# Designing an antibody against a cyanobacterial peptidoglycan binding-like domain-containing protein

The target sequence: MSAMTNIETNGKSTVSTATIPASASVQSAAVQSRGIDLPLLKLGAAGEAVRFAQQRFIANGYRIGFNGQYGPQMKAAVEHFQRNYGGLVVDGIIGENTWRVLCDGDAEFRRLGRTFRVRFQTTKYPYDVNMPELYQGSVGDAVECLQLRLYDNGFFLFIDGIFGPKTLEVVKAFQRREGLKVDGIVGVQTWRKLGE

The starting Fv, with each chain numbered sequentially: VH: QVQLVQSGAEVKKPGSSVKVSCKASGYTSRLRFINWVRQAPGQGLEWIGQINTNNGKTNYNAKFQGRVTITVDKSTTTAYMELSSLRSEDTAVYFCAGVALGVSLNALDYWGQGTTVTVSS VL: DIQMTQSPSSLSASVGDRVTITCKASQDIRSFLAWYQQKPGKAPKFLIYYTDDRAWGVPDRFSGSGSGTDFTLTISSLQPEDFATYFCQQGYNYPRTFGQGTKLEIK

Here is the predicted structure of the unmutated complex.
Amino acid sequence: MSAMTNIETNGKSTVSTATIPASASVQSAAVQSRGIDLPLLKLGAAGEAVRFAQQRFIANGYRIGFNGQYGPQMKAAVEHFQRNYGGLVVDGIIGENTWRVLCDGDAEFRRLGRTFRVRFQTTKYPYDVNMPELYQGSVGDAVECLQLRLYDNGFFLFIDGIFGPKTLEVVKAFQRREGLKVDGIVGVQTWRKLGE
Amino acid sequence: QVQLVQSGAEVKKPGSSVKVSCKASGYTSRLRFINWVRQAPGQGLEWIGQINTNNGKTNYNAKFQGRVTITVDKSTTTAYMELSSLRSEDTAVYFCAGVALGVSLNALDYWGQGTTVTVSS
Amino acid sequence: DIQMTQSPSSLSASVGDRVTITCKASQDIRSFLAWYQQKPGKAPKFLIYYTDDRAWGVPDRFSGSGSGTDFTLTISSLQPEDFATYFCQQGYNYPRTFGQGTKLEIK
Repeated sequence: MSAMTNIETNGKSTVSTATIPASASVQSAAVQSRGIDLPLLKLGAAGEAVRFAQQRFIANGYRIGFNGQYGPQMKAAVEHFQRNYGGLVVDGIIGENTWRVLCDGDAEFRRLGRTFRVRFQTTKYPYDVNMPELYQGSVGDAVECLQLRLYDNGFFLFIDGIFGPKTLEVVKAFQRREGLKVDGIVGVQTWRKLGE
Repeated sequence: QVQLVQSGAEVKKPGSSVKVSCKASGYTSRLRFINWVRQAPGQGLEWIGQINTNNGKTNYNAKFQGRVTITVDKSTTTAYMELSSLRSEDTAVYFCAGVALGVSLNALDYWGQGTTVTVSS
Repeated sequence: DIQMTQSPSSLSASVGDRVTITCKASQDIRSFLAWYQQKPGKAPKFLIYYTDDRAWGVPDRFSGSGSGTDFTLTISSLQPEDFATYFCQQGYNYPRTFGQGTKLEIK
């Protein structure tokens, strides 16, 4: 297989977790102009969100570490990606525009035998920047990323940033296909599979 | 798995324009960029520009800026390169080339067969 | 613009020989370097990307190495079908640029 092998949307969606307005929603309701965002990542970050981003860069052909540590090697890859994709700010920072493009990708490529390659890595940053947990009722840029990853994994759904009944159905189908707990909740294990 | 088929040879007069097409078939959803590269007789390869098939953003070699337009028609999976104000030194084989895997590589993975453009009076 | 300089411009070799072609960038391009093979009258054929990753179906006698500004394509045991012109290309930045080519001929 030849090594072949990147879109940006504006702004942040407003948030209403109307299906789950529970105890956490008092403060969320006060900030209804925003949804659940993906974390901003830059040099010095570490965590499951960095690991997920690394999966996406490696899938795009970058030879970087896979340890959840945003070091200089990763920063160089981010800047190269931003420069060469077109229409992104070249700042070495993964914000919402870079996240959306990074979440869009061809998951079928991995099923043709391409695997992640491990590079020399060090661990020096606190491992505290994680992907958000998503479930029915979640809204925002993180839900758009989820929907993009599901779409690129072969599931048809509307990419609207709203975790509705269709998104729940598709998440459960994805979890079943991947041998995960079929609970409709996108946590660490589901995000790890979505990043592949 | 992607095939790129280009339009046929063209003979043009100086000062005119040429529009070369490049139709993609196969796993075209994997194409992220279409590039145009030319090769004058007996010469090396010269990059003209590219288009991002997702957002339509183009990047042109400054040598051709103002004379080249690269477009894509997603409904027909066809890219186009139009070069205007033709001169005799524009005589070359024009290739389209696709980047399908690994945006980071910006390598030209799939190539069309080439289109000969001859500019003569 | 990043200039890519290949050497030699041409070389003659026999089947079975080990040949080495070099490519030098005018500035640091990290590892964003690809190699292509072109036969007369044909489109270039994608060989190697990211300095040393072989494209699908490329024989393992083709290998790449290097980083930064200095890169090498090696053919470990030359076959009759390997006589062609070889080009390097940087993908680090715009505009994309190619080396001038290295013509590999049968002795």

All structures and outcomes here are computed by a model rather than measured in the lab.

## Polar side chains across both chains

The first variant combines heavy p.Asn54Gln with light p.Asp53Met and p.Arg96Leu, and is expected to reduce affinity sharply. In the template, the best design so far, heavy Asn54 hydrogen-bonds to target Tyr85, light Asp53 forms a salt bridge with target Arg63, and light Arg96 hydrogen-bonds to target Asn84. Methionine and leucine cannot supply those polar interactions, but the variant has no reliable pose to show which loss matters.

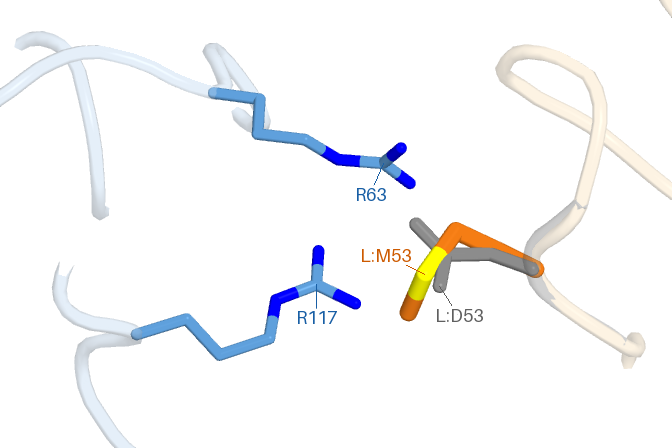
Light p.Asp53Met overlaid on the template's pose near target Arg63 and Arg117, with the old side chain gray, the new one orange and the target blue. Throughout, dashed lines are the polar contacts of just the one model drawn; some don't hold up in repeat predictions, and the text doesn't count them.

With heavy p.Arg32Asn and p.Asp109Glu plus light p.Arg96Tyr, the modelled interface deteriorates badly. Heavy Arg32 only brushes target Gly105 and Asp106 in the template, and heavy Asp109 has no lasting contact. The model cannot place this variant with confidence. Light Arg96, with its bond to target Asn84, is a shared suspect in both variants so far, though neither isolates it.

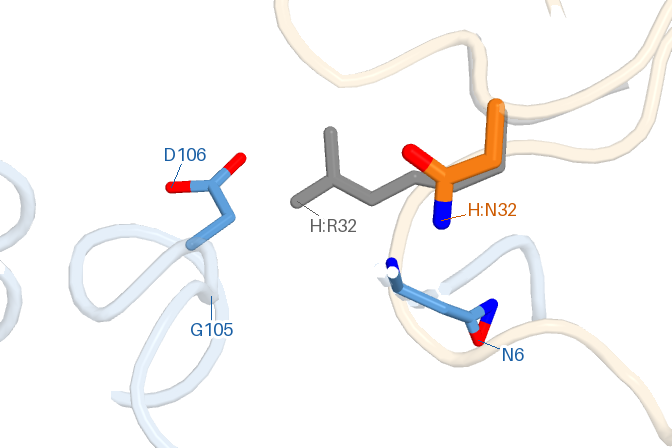
Heavy p.Arg32Asn overlaid on the template's pose near target Asn6, Gly105 and Asp106.

Heavy p.Leu101Ile with light p.Gly91Ile and p.Tyr92Trp is less likely to bind, by the model. Heavy Leu101 makes no steady contact in the template, whereas light Gly91 and Tyr92 use their backbones to hydrogen-bond to target His80 and Asn84, respectively. Tyr92 also rests against His80. Extra bulk may crowd this close approach, although the new pose is too uncertain to tell.

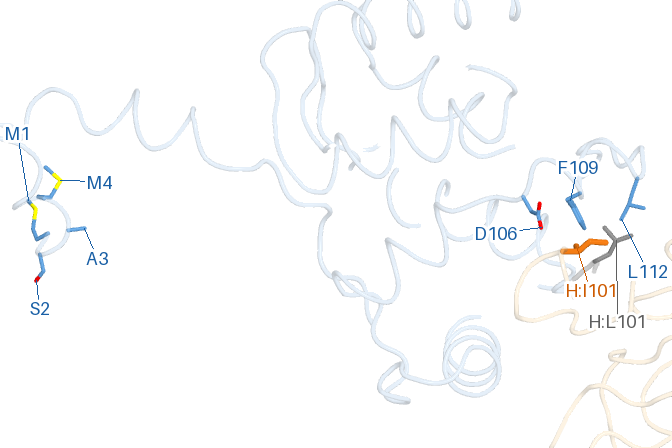
Heavy p.Leu101Ile near target Met4, Asp106, Phe109 and Leu112.

## Heavy CDR2 and CDR3

Heavy p.Lys57Phe is expected to enhance affinity. The lysine merely grazes target Gly86 and Gly87, while the phenylalanine packs against both. Glycines leave the backbone exposed, and a flat ring probably covers that surface better than a flexible, charged chain. This variant becomes the template.

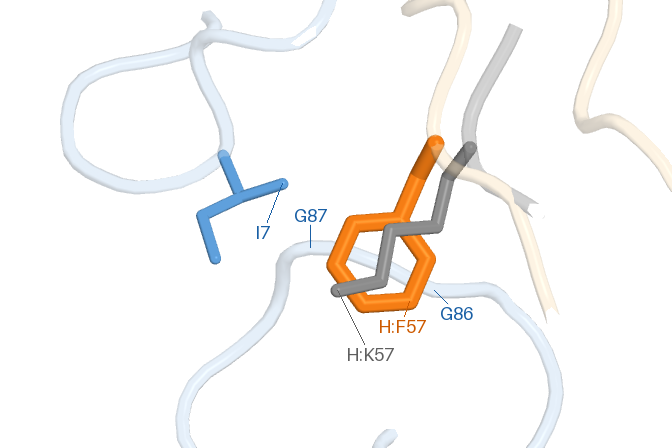
Heavy p.Lys57Phe beside target Gly86 and Gly87.

Heavy p.Leu105Ile leaves predicted affinity about the same. Neither residue holds a contact with the target, so exchanging these similar hydrophobic side chains seems to matter little. The template keeps leucine.

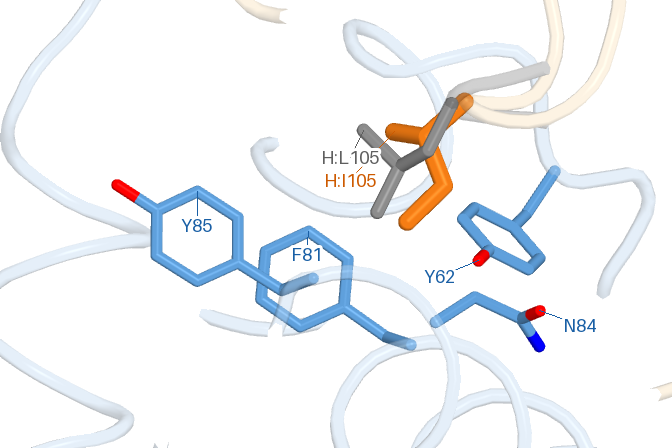
Heavy p.Leu105Ile near target Tyr62, Phe81, Asn84 and Tyr85.

## The light-chain rings near target Tyr62

The modelled interface deteriorates when heavy p.Tyr27Trp and p.Ala100Lys accompany light p.Tyr50Phe. Heavy position 27 makes no steady contact either way, and heavy Lys100 only just reaches target Asp106. Light Tyr50 lies against target Gly61, Tyr62 and Arg63 and hydrogen-bonds with Arg63. Phenylalanine keeps the packing on Tyr62 and Arg63 but loses the rest. The missing hydroxyl is a plausible cause, though the heavy changes may contribute.

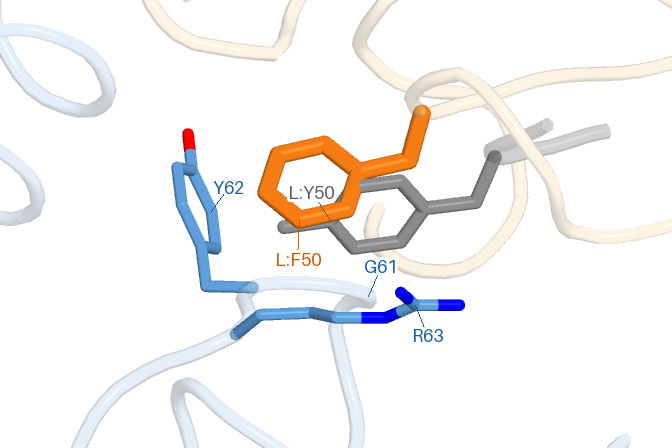
Light p.Tyr50Phe beside target Gly61, Tyr62 and Arg63.

Light p.Phe32Thr alone makes the antibody far less likely to bind, by the model. The phenylalanine packs against target Tyr62 and His80, and with threonine no dependable pose emerges. A short, polar side chain presumably cannot span those aromatic rings. Because nothing else changes, this is direct evidence that the prediction depends on light Phe32.

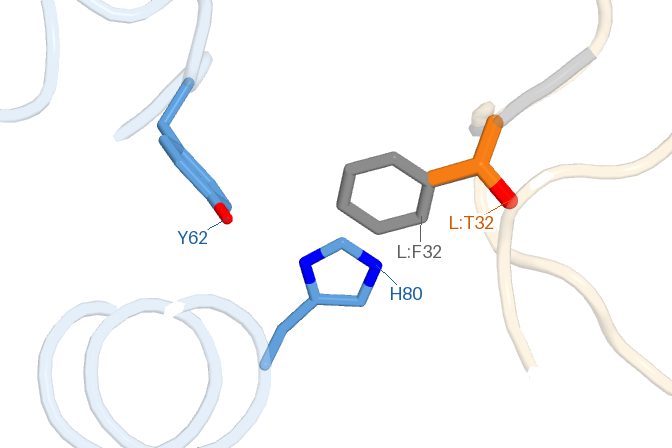
Light p.Phe32Thr overlaid on the template's pose beside target Tyr62 and His80.

Heavy p.Leu101Met and p.Gly102Arg together with light p.Tyr50Lys are expected to reduce affinity greatly. In the template, heavy Leu101 skims target Glu108 and Leu112, and heavy Gly102 skims target Asn60. Arginine could crowd the heavy loop, while lysine replaces light Tyr50's ring with a positive charge next to target Arg63. The uncertain pose leaves both explanations open.

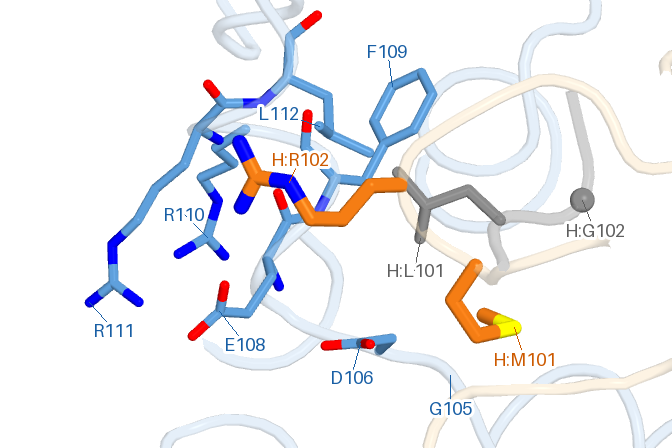
Heavy p.Gly102Arg and p.Leu101Met overlaid on the template's pose near target Asp106, Glu108, Phe109 and Leu112.

Combining heavy p.Asn52Leu with light p.Tyr50Ser and p.Tyr94Phe brings a steep decline in the modelled interface. Heavy Asn52 and light Tyr94 hydrogen-bond to the backbones of target Tyr85 and Asn84, respectively, and their replacements lack the necessary polar groups. Serine also gives up light Tyr50's broad packing surface. The model finds no convincing pose, and the blame cannot be divided.

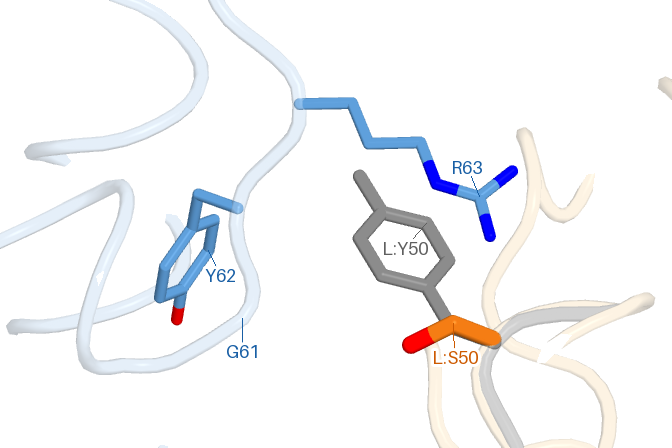
Light p.Tyr50Ser overlaid on the template's pose beside target Gly61, Tyr62 and Arg63.

## Along heavy CDR3

Heavy p.Leu108Met has no clear effect on predicted affinity. Neither side chain engages the target, which fits a position away from the binding surface. The change is not kept.

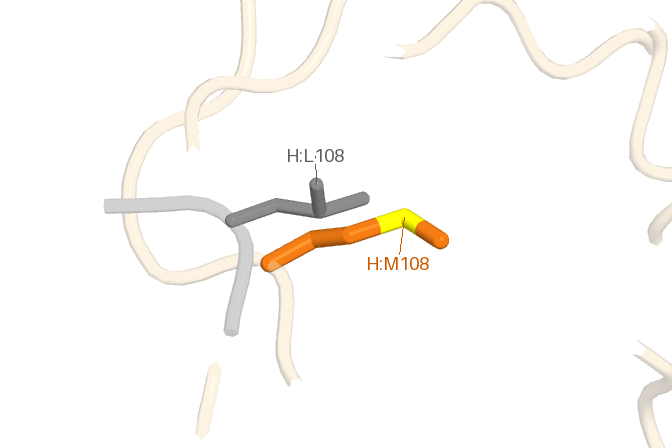
Heavy p.Leu108Met, with no target residue close enough to draw.

With heavy p.Val103Phe, the antibody is about as likely to bind, by the model. Both residues only brush target Asn60, so the larger ring finds no extra packing. A hydrogen bond appears elsewhere, between light Tyr49 and target Arg114, without a net benefit. Valine stays.

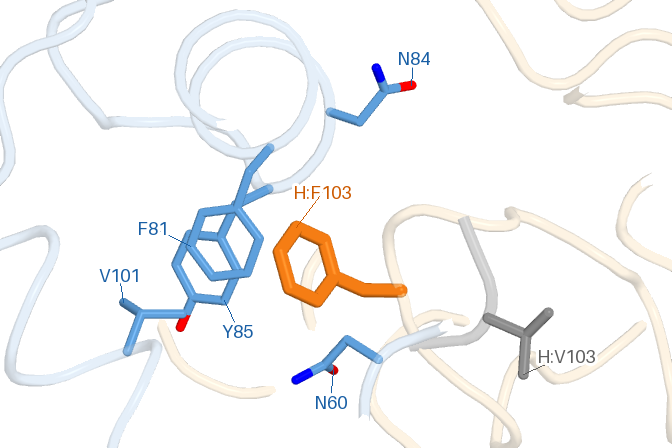
Heavy p.Val103Phe, with the old binder overlaid on the new pose, near target Asn60, Phe81, Asn84 and Tyr85.

Heavy p.Ser104Ile also leaves the modelled interface about level. Serine lightly touches target Asn60 and His80, whereas isoleucine packs against target Gly61, and heavy Arg30 gains a salt bridge to target Asp152. The contacts do not explain why these gains bring no improvement. The template retains serine.

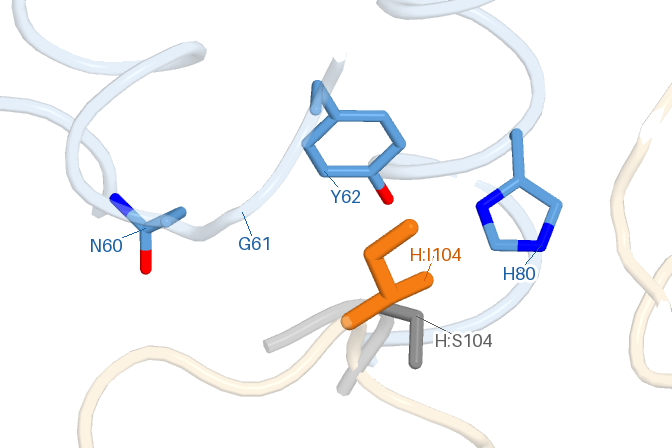
Heavy p.Ser104Ile near target Asn60, Gly61, Tyr62 and His80.

## Around target His80 and Asn84

Light p.Phe32Thr, p.Asp53Val and p.Tyr92Met together are expected to cut affinity severely, and they yield no trustworthy pose. The changes remove the rings that pack on target Tyr62 and His80, along with a salt bridge to target Arg63. Since p.Phe32Thr does comparable damage alone, we learn little about its companions.

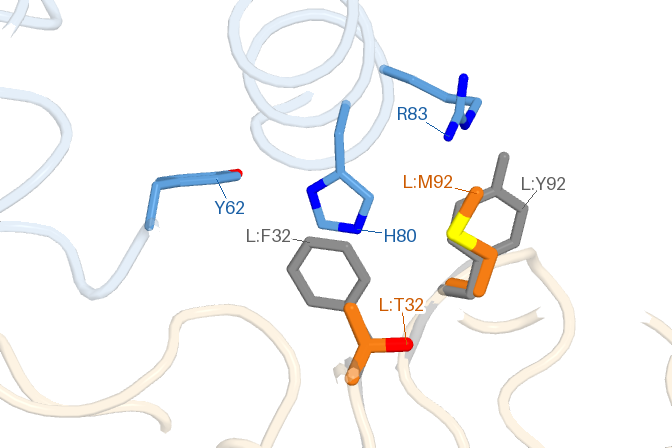
Light p.Tyr92Met and p.Phe32Thr overlaid on the template's pose near target Tyr62, His80 and Arg83.

Heavy p.Asn106Lys with light p.Phe32Glu and p.Tyr92Val is much less likely to bind, by the model. In the template, heavy Asn106 packs on target Asn84, while both light residues lean on target His80. No pose is reliable here either. The result fits a need for the ring at light position 32, though the other changes could add to the loss.

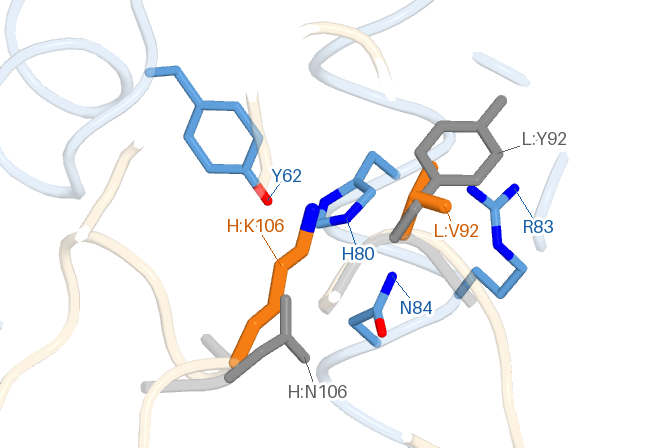
Heavy p.Asn106Lys and light p.Tyr92Val overlaid on the template's pose near target Tyr62, His80, Arg83 and Asn84.

With heavy p.Arg32Lys, p.Leu105Gly and p.Asn106Phe, the modelled interface improves. The pose shifts, and heavy Lys32 forms a salt bridge with target Asp106, which the arginine only grazed. Heavy Gly105 makes a backbone hydrogen bond to target Asn84 where leucine had no steady contact, and the backbones of heavy Val103 and Ser104 join it. Heavy Phe106, by contrast, only brushes Asn84, where the asparagine had packed.

Glycine may let the loop bend in a way that neither leucine nor isoleucine allows, but no single change can be given the credit. All three are carried forward.

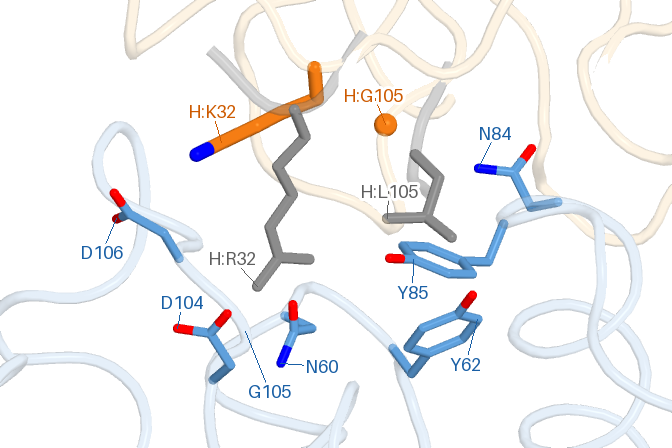
Heavy p.Arg32Lys and p.Leu105Gly near target Tyr62, Asn84, Tyr85 and Asp106.

## What the target asks of a binder

The best design carries heavy p.Arg32Lys, p.Lys57Phe, p.Leu105Gly and p.Asn106Phe, with the light chain unchanged. Its interface is confidently modelled, and it is expected to bind far better than the starting antibody.

Its sequence: VH: QVQLVQSGAEVKKPGSSVKVSCKASGYTSRLKFINWVRQAPGQGLEWIGQINTNNGFTNYNAKFQGRVTITVDKSTTTAYMELSSLRSEDTAVYFCAGVALGVSGFALDYWGQGTTVTVSS VL: DIQMTQSPSSLSASVGDRVTITCKASQDIRSFLAWYQQKPGKAPKFLIYYTDDRAWGVPDRFSGSGSGTDFTLTISSLQPEDFATYFCQQGYNYPRTFGQGTKLEIK

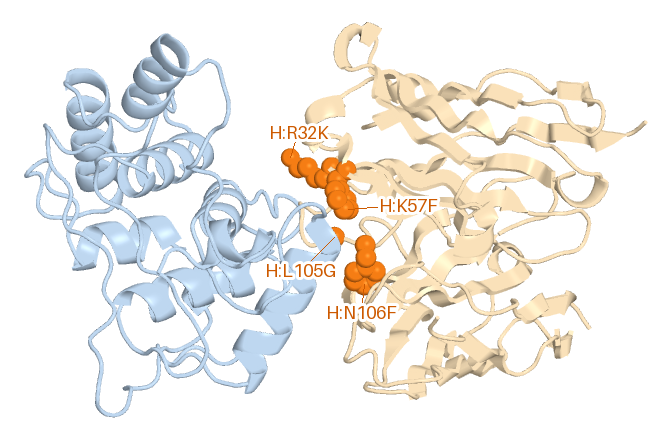
The final complex, with the target pale blue, the antibody pale orange and the side chains that differ from the start as orange spheres.

The predictions favor aromatic rings at light position 32, against target Tyr62 and His80, and at heavy position 57, over target Gly86 and Gly87. These are the best-supported preferences, since single changes test both.

Target Asn84 is a hub for hydrogen bonds. The favored design meets it with light Tyr94 and Arg96 and the backbone of heavy residues 103 to 105, with glycine at 105. Nearby, heavy Asn52, Asn54 and Asn55 provide polar partners for target Tyr85 and Gly86, and the backbones of light Gly91 and Tyr92 bond to target His80 and Arg83.

Charges are matched as well. Light Asp52 and Asp53 face target Arg63, alongside light Tyr50, while heavy Arg30 and Lys32 pair with target Glu108 and Asp106, respectively.

Above all, the model argues against swapping the light Phe32 ring for a small polar side chain. It also disfavors replacing light Asp53, Tyr50, Tyr92 or Arg96, although that evidence comes only from combined changes. Hydrophobic substitutions at heavy positions 103, 104, 105 and 108, each tried alone, offer no predicted gain.